# A minibinder at the Trp47 face of eIF-4F 25 kDa subunit

The target, eIF-4F 25 kDa subunit from Panheteroptera: MEVVNYWDYKHPLEHTWTLWYLDSTRTKNWEECLMEVGSFSTIEDFWCFFNHIKPVSHLKVGCDYSLFKRGIRPMWEDDANKDGGRWMINVDKKTTTPGLDKYWLELVMCMIGECFTDHNENVNGATVNIRGKGNRISLWTRNTSNENGGMIKLGLKLKSVIGLAPNQVITFQTHQDCAKNNSSLAKATYFI

The starting design, a 64-residue minibinder: MTKEEEFEETYEAYKKLVKDFKENKDKYSKRQIKEYFGEKLYLLLRAARLASELGIEKLFRELF

Backbone model:
């Protein structure tokens, strides 16, 4: 009897996701600072990618990872993003338990695992930005609507998923408001 | 809890979730079905991570 090898089966995700890397410290034009690392649509391929890239906490200042549904660029100008916004979580560099790596992984698993449930179709992707003044994790949305409290519910789920304390505030800003206000604290549309 | 215990707990939760769904799916609302598929994927993601950390990827593929 010949032994059949079933190792080739992979567990599908609901969507194909594209991982992006940005190094804004490069001397090339801005388009060459953003690199598409690869795409995956299975749990096995996700872990293959994730286990072989640098942990977020090891990225140098000025670098980003972004994870977006295939076909959506990690730029607010993308047709899928331009009318939306982002929930933003500021992570102090002194935060170590849980730290940035755990926050990012839990968000990513919830996102690719479709655990935002009623809000999954409004979720376009997520970014993590390493900066000198502090690190930021963002969940990007297709629209800015809070119909039936939906955006607030999404933000609360985000806090729960990454394990933020109730007193830690996160803010939602529209991409249009961020674009109009180059320098600073764009006004938050929602906060919780 | 050890990573091995966490993997076993994840597998038991997965089995229970799948069994409950198969036995009761005609009673699930559309929202509950969506919740089921999300939780199932999350448990699979967690189990695969733990299997990689423990070096038992073959066992993961056999069980899940």
């Amino acid at each position: 009897m010949e032994v059949v090898n079933y190792w080739d089966y992979k567990h599908p995700l609901e969507h194909t996701w594209t991982l992006w890397y940005l190094d804004s410290t490069r001397t090339k034009n801005w388009e060459e600072c953003l690199m598409e690392v690869g795409s995956f649509s299975t749990i096995e391929d996700f872990w293959c990618f994730f286990n072989h890239i640098k942990p977020v906490s090891h990225l140098k200042v000025g670098c980003d990872y972004s994870l977006f549904k295939r076909g959506i660029r990690p730029m607010w100008e993308d047709d899928a993003n331009k009318d939306g916004g982002r929930w933003m979580i500021n992570v102090d560099k002194k935060t170590t338990t849980p730290g940035l790596d755990k926050y990012w992984l839990e968000l990513v698993m919830c996102m690719i695992g479709e655990c935002f449930t009623d809000h999954n179709e409004n979720v376009n992707g997520a970014t993590v930005n390493i900066r000198g003044k502090g690190n930021r994790i963002s969940l990007w949305t297709r629209n800015t609507s809070n119909e039936n409290g939906g955006m607030i519910k999404l933000g609360l789920k985000l806090k729960s998923v990454i394990g933020l304390a109730p007193n830690q505030v996160i803010t939602f800003q529209t991409h249009q408001d961020c674009a109009k206000n180059n320098s600073s604290l764009a006004k938050a549309t929602y906060f919780i | 809890m050890t990573k091995e215990e966490e993997f076993e707990e994840t597998y038991e939760a997965y089995k229970k979730l799948v069994k409950d769904f198969k036995e009761n799916k005609d009673k699930y609302s559309k929202r509950q079905i969506k919740e089921y598929f999300g939780e199932k994927l999350y448990l699979l993601l967690r189990a695969a991570r733990l299997a990689s950390e423990l070096g038992i990827e073959k066992l993961f593929r056999e069980l899940f």

The site had a hydrophobic, helical centre, formed by target Ile43, Phe46, Trp47, Met109 and Ile112, with Glu106 and Gly113 nearby. One flanking loop carried target Trp7 and His11, and another Thr117 and Asp118. The binder laid helix 2 across the centre and out to Asp118, while helix 3 met the Trp7 loop.

All structures here were computed, and every verdict on binding came from a predicted interface score rather than a measurement. A script made each trial's edits on the parent, meaning the best binder up to that point.

## Helix 2 and the binder's C-terminal end

Trial 1, Glu35Ala/Leu44Gln/Leu45Lys, ranked far worse than the parent, with no reliable binding pose. Binder Leu45 had nestled among target Ile43, Phe46, Met109 and Ile112, its backbone hydrogen-bonded to Trp47. Binder Leu44 had rested on target His11 and Ile43, while Glu35 only grazed target Thr117. Burying a lysine among nonpolar groups was the likeliest problem, though the three edits could not be separated.

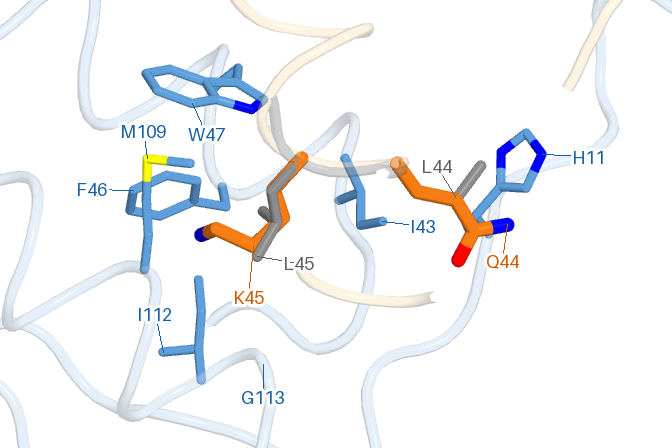
Leu45Lys and Leu44Gln are laid onto the parent's pose near target Ile43, Phe46 and Met109, with old side chains gray, new ones orange and target residues blue. Each close-up shows one of several predicted models, with close polar atoms joined by dashes; the text follows the consensus of the predictions, so the two can differ.

In trial 2, Lys34Tyr/Leu41Asp/Leu44Phe underperformed badly in silico and could not be placed with confidence. The binder gave up Lys34, which had paired with target Asp118, and put a carboxylate where Leu41 had lain against target Ile43 and Gly113. It also brought a bulkier ring to the spot beside target His11. Any of these could have contributed.

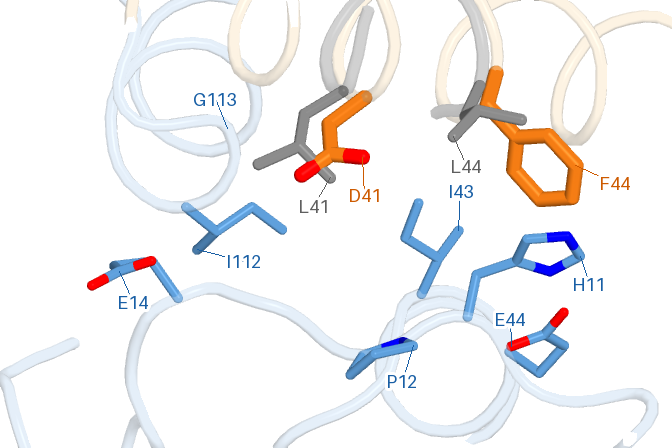
Leu41Asp and Leu44Phe are shown with target His11, Ile43 and Gly113.

Trial 3 made Phe60Trp in helix 3, and predicted affinity was lower. Phenylalanine had contacted target His11, and tryptophan reached Ile43 and Glu44 as well. However, binder Leu45 lost its backbone hydrogen bond to target Trp47, and binder Arg49 came close to the like charge of target Lys102. The larger ring may have bought its contacts by shifting helix 2.

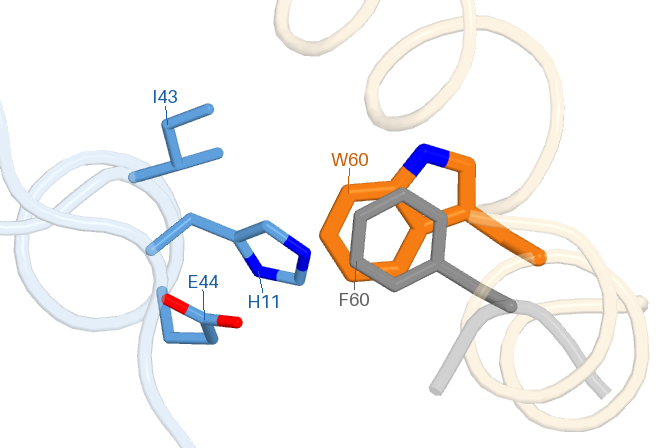
Phe60Trp is shown with target His11, Ile43 and Glu44.

Phe64Leu, in trial 4, was predicted to be very harmful, and no trustworthy complex emerged. The binder's terminal phenylalanine had only brushed target His11, so the contacts did not explain so large a loss.

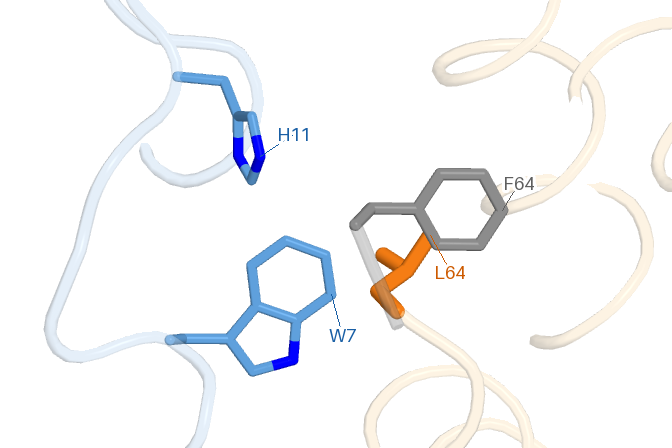
Phe64Leu is shown with target Trp7 and His11.

Trial 5, Gly38Arg/Phe64Gln, was far inferior by the score and also lacked a dependable pose. Binder Gly38 had faced target Gly113, Glu114 and Cys115 with only slight contact, and there may have been no room for arginine. But replacing Phe64 had already been costly by itself, so the case against Arg38 remained open.

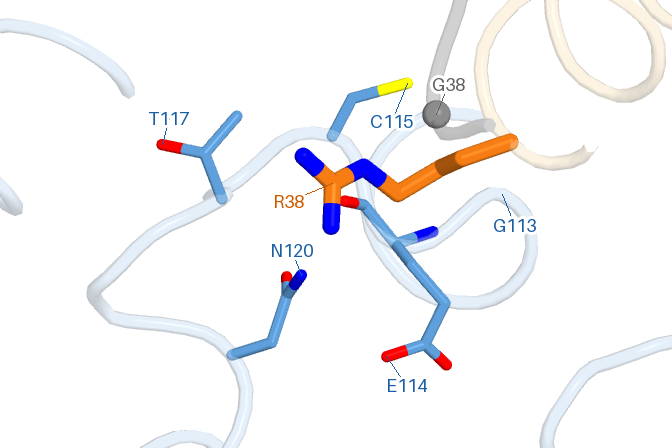
Gly38Arg is shown with target Gly113, Glu114, Cys115 and Thr117.

## The hydrophobic centre and its charged borders

Trial 6, Leu44Ile/Arg49Gln, outperformed the parent in silico. Both positions kept their partners, with binder Ile44 on target His11 and Ile43, and binder Gln49 on target Trp47. The gain appeared at the unedited binder Arg46, which now formed a salt bridge with target Glu106 and lay against Met109. Removing a neighbouring positive charge, or reshaping position 44, may have let that arginine settle. Both edits were carried forward.

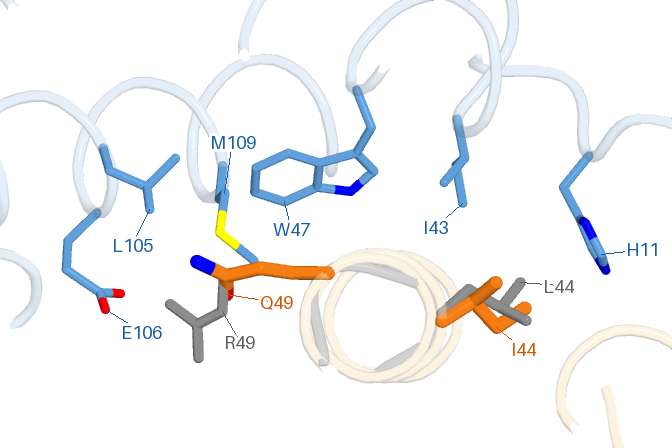
Leu44Ile and Arg49Gln are shown with target His11, Ile43, Trp47 and Glu106.

In trial 7, Leu41Met/Arg46Lys/Gln49Asn was predicted to be harmless but no real gain, and the parent stayed. Binder Lys46 lost the bridge to target Glu106 and hardly reached Met109. Binder Met41 added target Ile43 to its Gly113 contact, and Asn49 remained on target Trp47. Elsewhere, binder Ser52 hydrogen-bonded to target Asn51 and binder Lys58 met target Trp7. These gains may have offset the lost bridge.

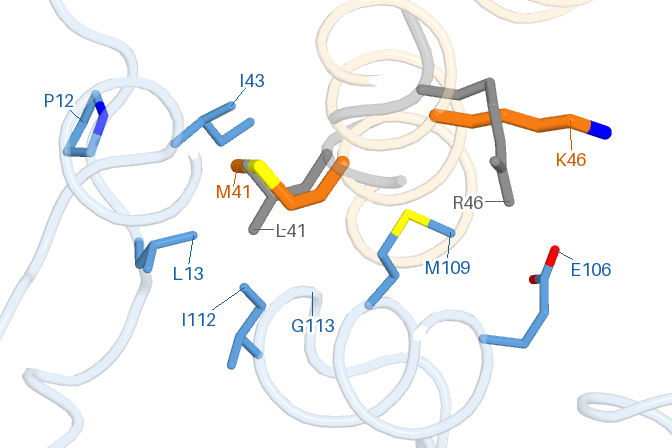
Leu41Met and Arg46Lys are shown with target Ile43, Glu106, Met109 and Gly113.

With Leu45Met alone, trial 8 ranked far worse. Methionine kept the contacts with target Ile43, Met109 and Ile112 and the backbone bond to Trp47, but no longer reached Phe46. Since both side chains are nonpolar and similar in size, the pocket seemed to select for leucine's branched shape.

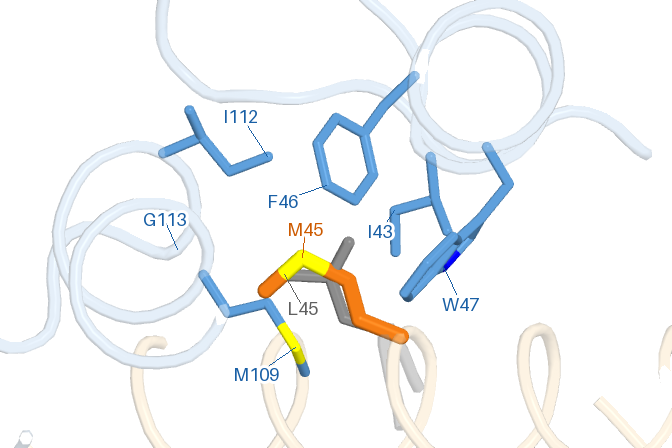
Leu45Met is shown with target Ile43, Phe46, Trp47, Met109 and Ile112.

Trial 9 introduced Arg31Asp, and predicted affinity was much lower. Binder Arg31 had lain against target Asp118 in a salt bridge, whereas aspartate made no lasting contact. New contacts from binder Lys58 and Glu62 to target Trp7 did not make up the difference. Leaving that end of helix 2 less well anchored may have mattered, though one substitution could not separate charge from length or helix stability.

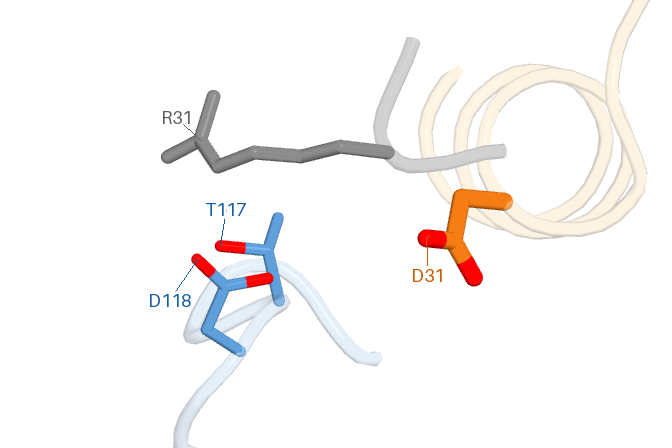
Arg31Asp is shown with target Thr117 and Asp118.

Leu45Tyr, in trial 10, underperformed by a wide margin in silico, without a credible pose. The space that leucine had filled between target Ile43, Phe46, Met109 and Ile112 probably could not take a long, rigid ring tipped with a hydroxyl.

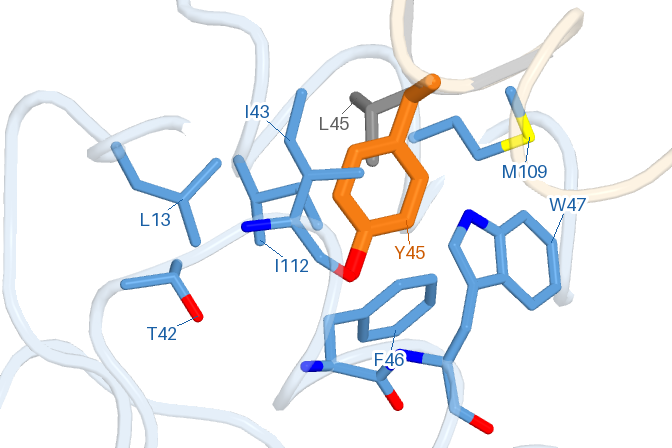
Leu45Tyr is laid onto the parent's pose among target Ile43, Phe46, Met109 and Ile112.

Trial 11, Ile44Glu/Leu45Met/Ala48Val, was predicted to be severely harmful, and its placement was uncertain. Met45 had already been costly alone. Added to it were a charge where binder Ile44 had covered target His11 and Ile43, and a valine where binder Ala48 had skimmed target Ile43 and Trp47. Neither addition could be judged separately.

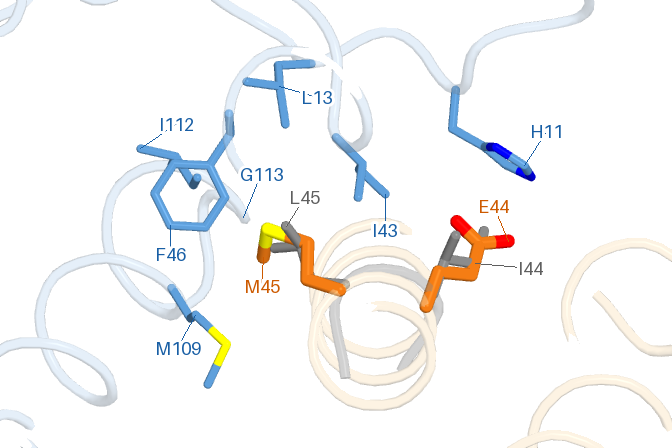
Leu45Met and Ile44Glu are shown with target His11, Ile43, Phe46 and Met109.

In trial 12, Leu41Met/Tyr42Phe/Arg46His was inferior by the score. Binder Phe42 still lay on target Met109 and Cys115, but lacked the hydroxyl that had hydrogen-bonded to Glu106. Binder His46 held no stable contact, so both polar links to target Glu106 were gone. Binder Met41 spread onto target Leu13 and Ile43, and binder Lys58 touched target Trp7. Set beside trial 7, this suggested that losing one link to Glu106 was more tolerable than losing both.

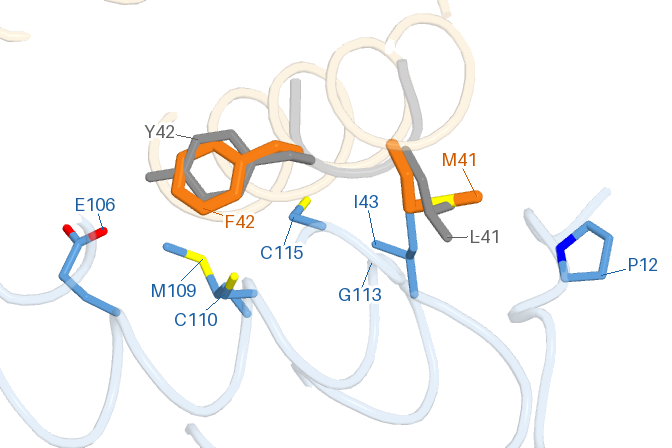
Leu41Met and Tyr42Phe are shown with target Ile43, Glu106, Met109 and Cys115.

Trial 13, Leu45Val/Arg46Gln/Gln49Ala, ranked much worse and gave no convincing complex. Valine was probably too short for the pocket around target Phe46. The binder also lost the charge that paired with target Glu106 and most of a side chain lying on Trp47, so the blame could not be assigned.

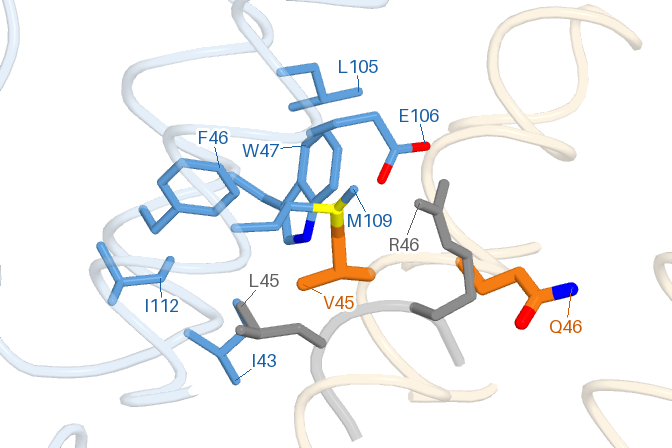
Leu45Val and Arg46Gln are shown with target Phe46, Trp47, Glu106 and Met109.

For Leu45Phe/Arg61Ile, in trial 14, predicted affinity was far lower and the pose was unresolved. A ring again replaced the binder's central leucine, while isoleucine could not reproduce the hydrogen bond from binder Arg61 to the backbone of target Tyr9. The result fitted a shape-selective pocket, without isolating either edit.

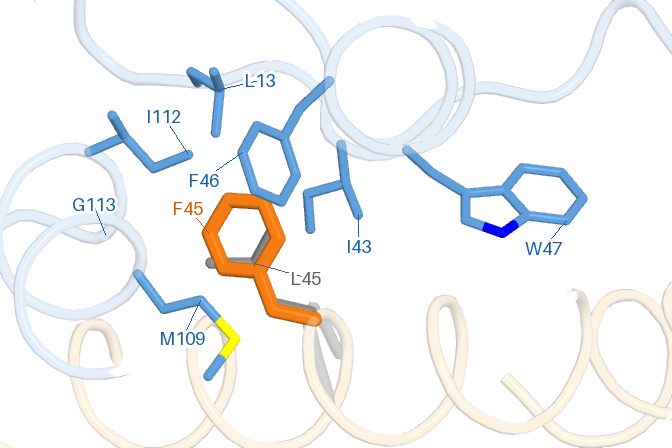
Leu45Phe is shown with target Ile43, Phe46, Met109 and Ile112.

## Around target Gly113, Trp47 and Asp118

Trial 15, Leu41Asn, was predicted to be helpful and became the parent. Leucine had simply rested against target Gly113. Asparagine kept that contact and hydrogen-bonded to the glycine's backbone, although binder Tyr42 lost touch with target Cys115. Glycine leaves its main chain accessible, and a short, neutral amide seemed well suited to using it. Unlike the aspartate of trial 2, asparagine can donate a side-chain hydrogen bond and carries no charge to bury.

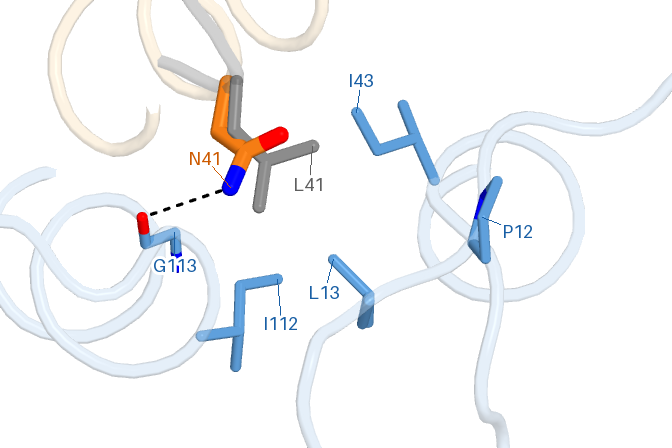
Leu41Asn is shown with target Ile43, Ile112 and Gly113.

In trial 16, Ala48Leu/Ser52Ile/Glu62Thr was superior by the score. Binder Ala48 had scarcely met the target, whereas leucine packed against target Ile43, Glu44 and Trp47. Binder Ile52 exchanged serine's faint contact with target Asn51 for packing on Trp47, and binder Thr62 gave up glutamate's contact with target Trp7. Fuller nonpolar cover of the Trp47 indole was the likely benefit, though no edit was tested alone. All three were kept.

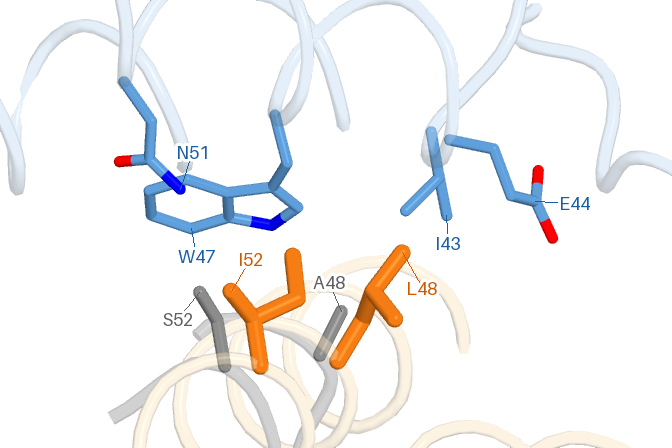
Ala48Leu and Ser52Ile are shown with target Ile43, Glu44, Trp47 and Asn51.

Trial 17, Leu45Val/Phe60Leu, underperformed heavily in silico, with no reliable pose. Binder Leu45 had by then been packing against target Trp47 as well as Ile43, Phe46, Met109 and Ile112, and valine presumably left a gap. Removing the binder's Phe60 ring from target His11 may have added to the loss.

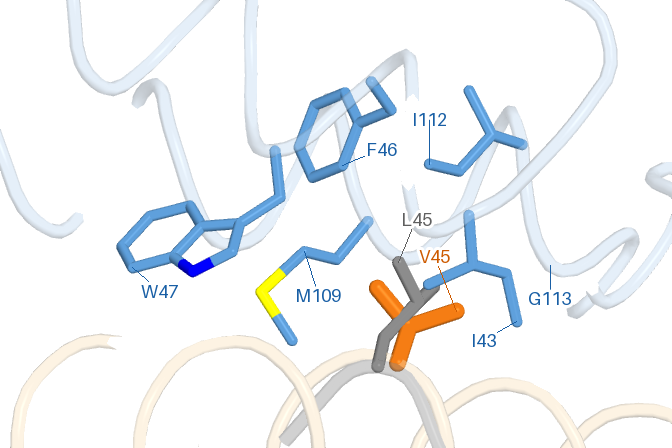
Leu45Val is shown with target Ile43, Phe46, Trp47, Met109 and Ile112.

Arg31Glu, in trial 18, ranked about level with the parent and was not kept. The salt bridge to target Asp118 gave way to two negative charges close together, but binder Lys34 picked up a bridge to that same aspartate, which may have compensated. Position 31 therefore did not strictly need a positive charge. The contrast with trial 9 could have reflected this rescue, glutamate's greater compatibility with helices, or the different parent.

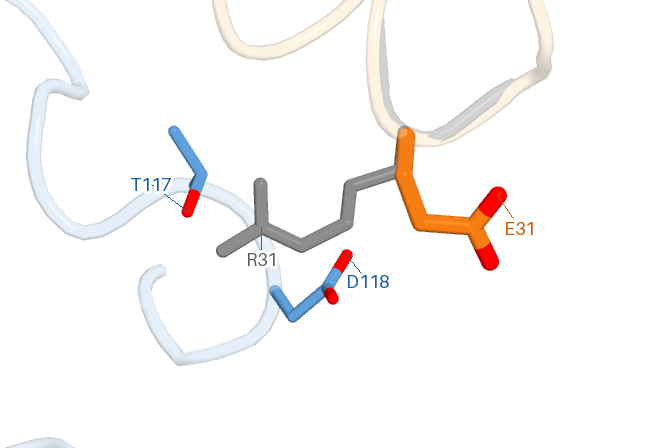
Arg31Glu is shown with target Thr117 and Asp118.

## The whole interface

The best design was that of trial 16, carrying Leu41Asn/Leu44Ile/Ala48Leu/Arg49Gln/Ser52Ile/Glu62Thr. It ranked far better than the start and had a confidently predicted interface.

Its sequence: MTKEEEFEETYEAYKKLVKDFKENKDKYSKRQIKEYFGEKNYLILRALQLAIELGIEKLFRTLF

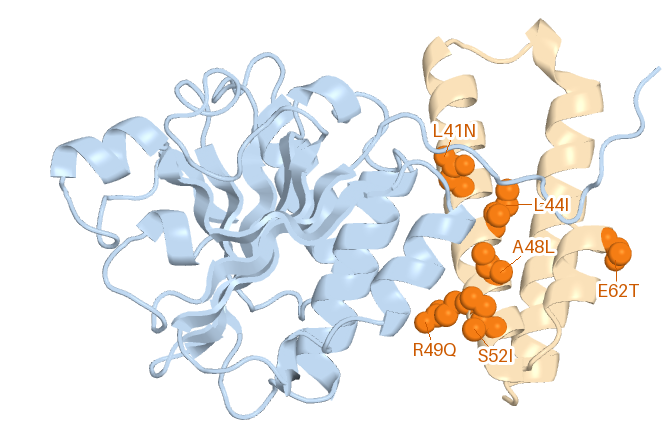
The final complex is shown with the target pale blue, the binder pale orange and the side chains that differ from the start as orange spheres.

## What this target wants

The predictions favored, above all, leucine at binder position 45, in the pocket of target Ile43, Phe46, Trp47, Met109 and Ile112. Around it they favored nonpolar side chains, with Ile44 over target His11 and Ile43, and Leu48 and Ile52 joining a neutral Gln49 on target Trp47. Those four arrived in combined edits, so their separate worth was uncertain.

At the margins, the favored binder matched polar groups to specific partners. It offered Asn41 to the backbone of target Gly113, Tyr42 and Arg46 to target Glu106, and a positive side chain at 31 or 34 to target Asp118. Near the C terminus it kept Phe60 and Phe64 by target His11, while Arg61 bonded to the backbone of target Tyr6, Trp7 and Tyr9 and paired with Glu44.

The predictions argued against any tested replacement of binder Leu45 or Phe64, against tryptophan at 60 or aspartate at 31, and, less directly, against dropping both links to target Glu106. Extra contacts did not guarantee higher predicted affinity, and the favored designs gained theirs while the central leucine stayed fully seated.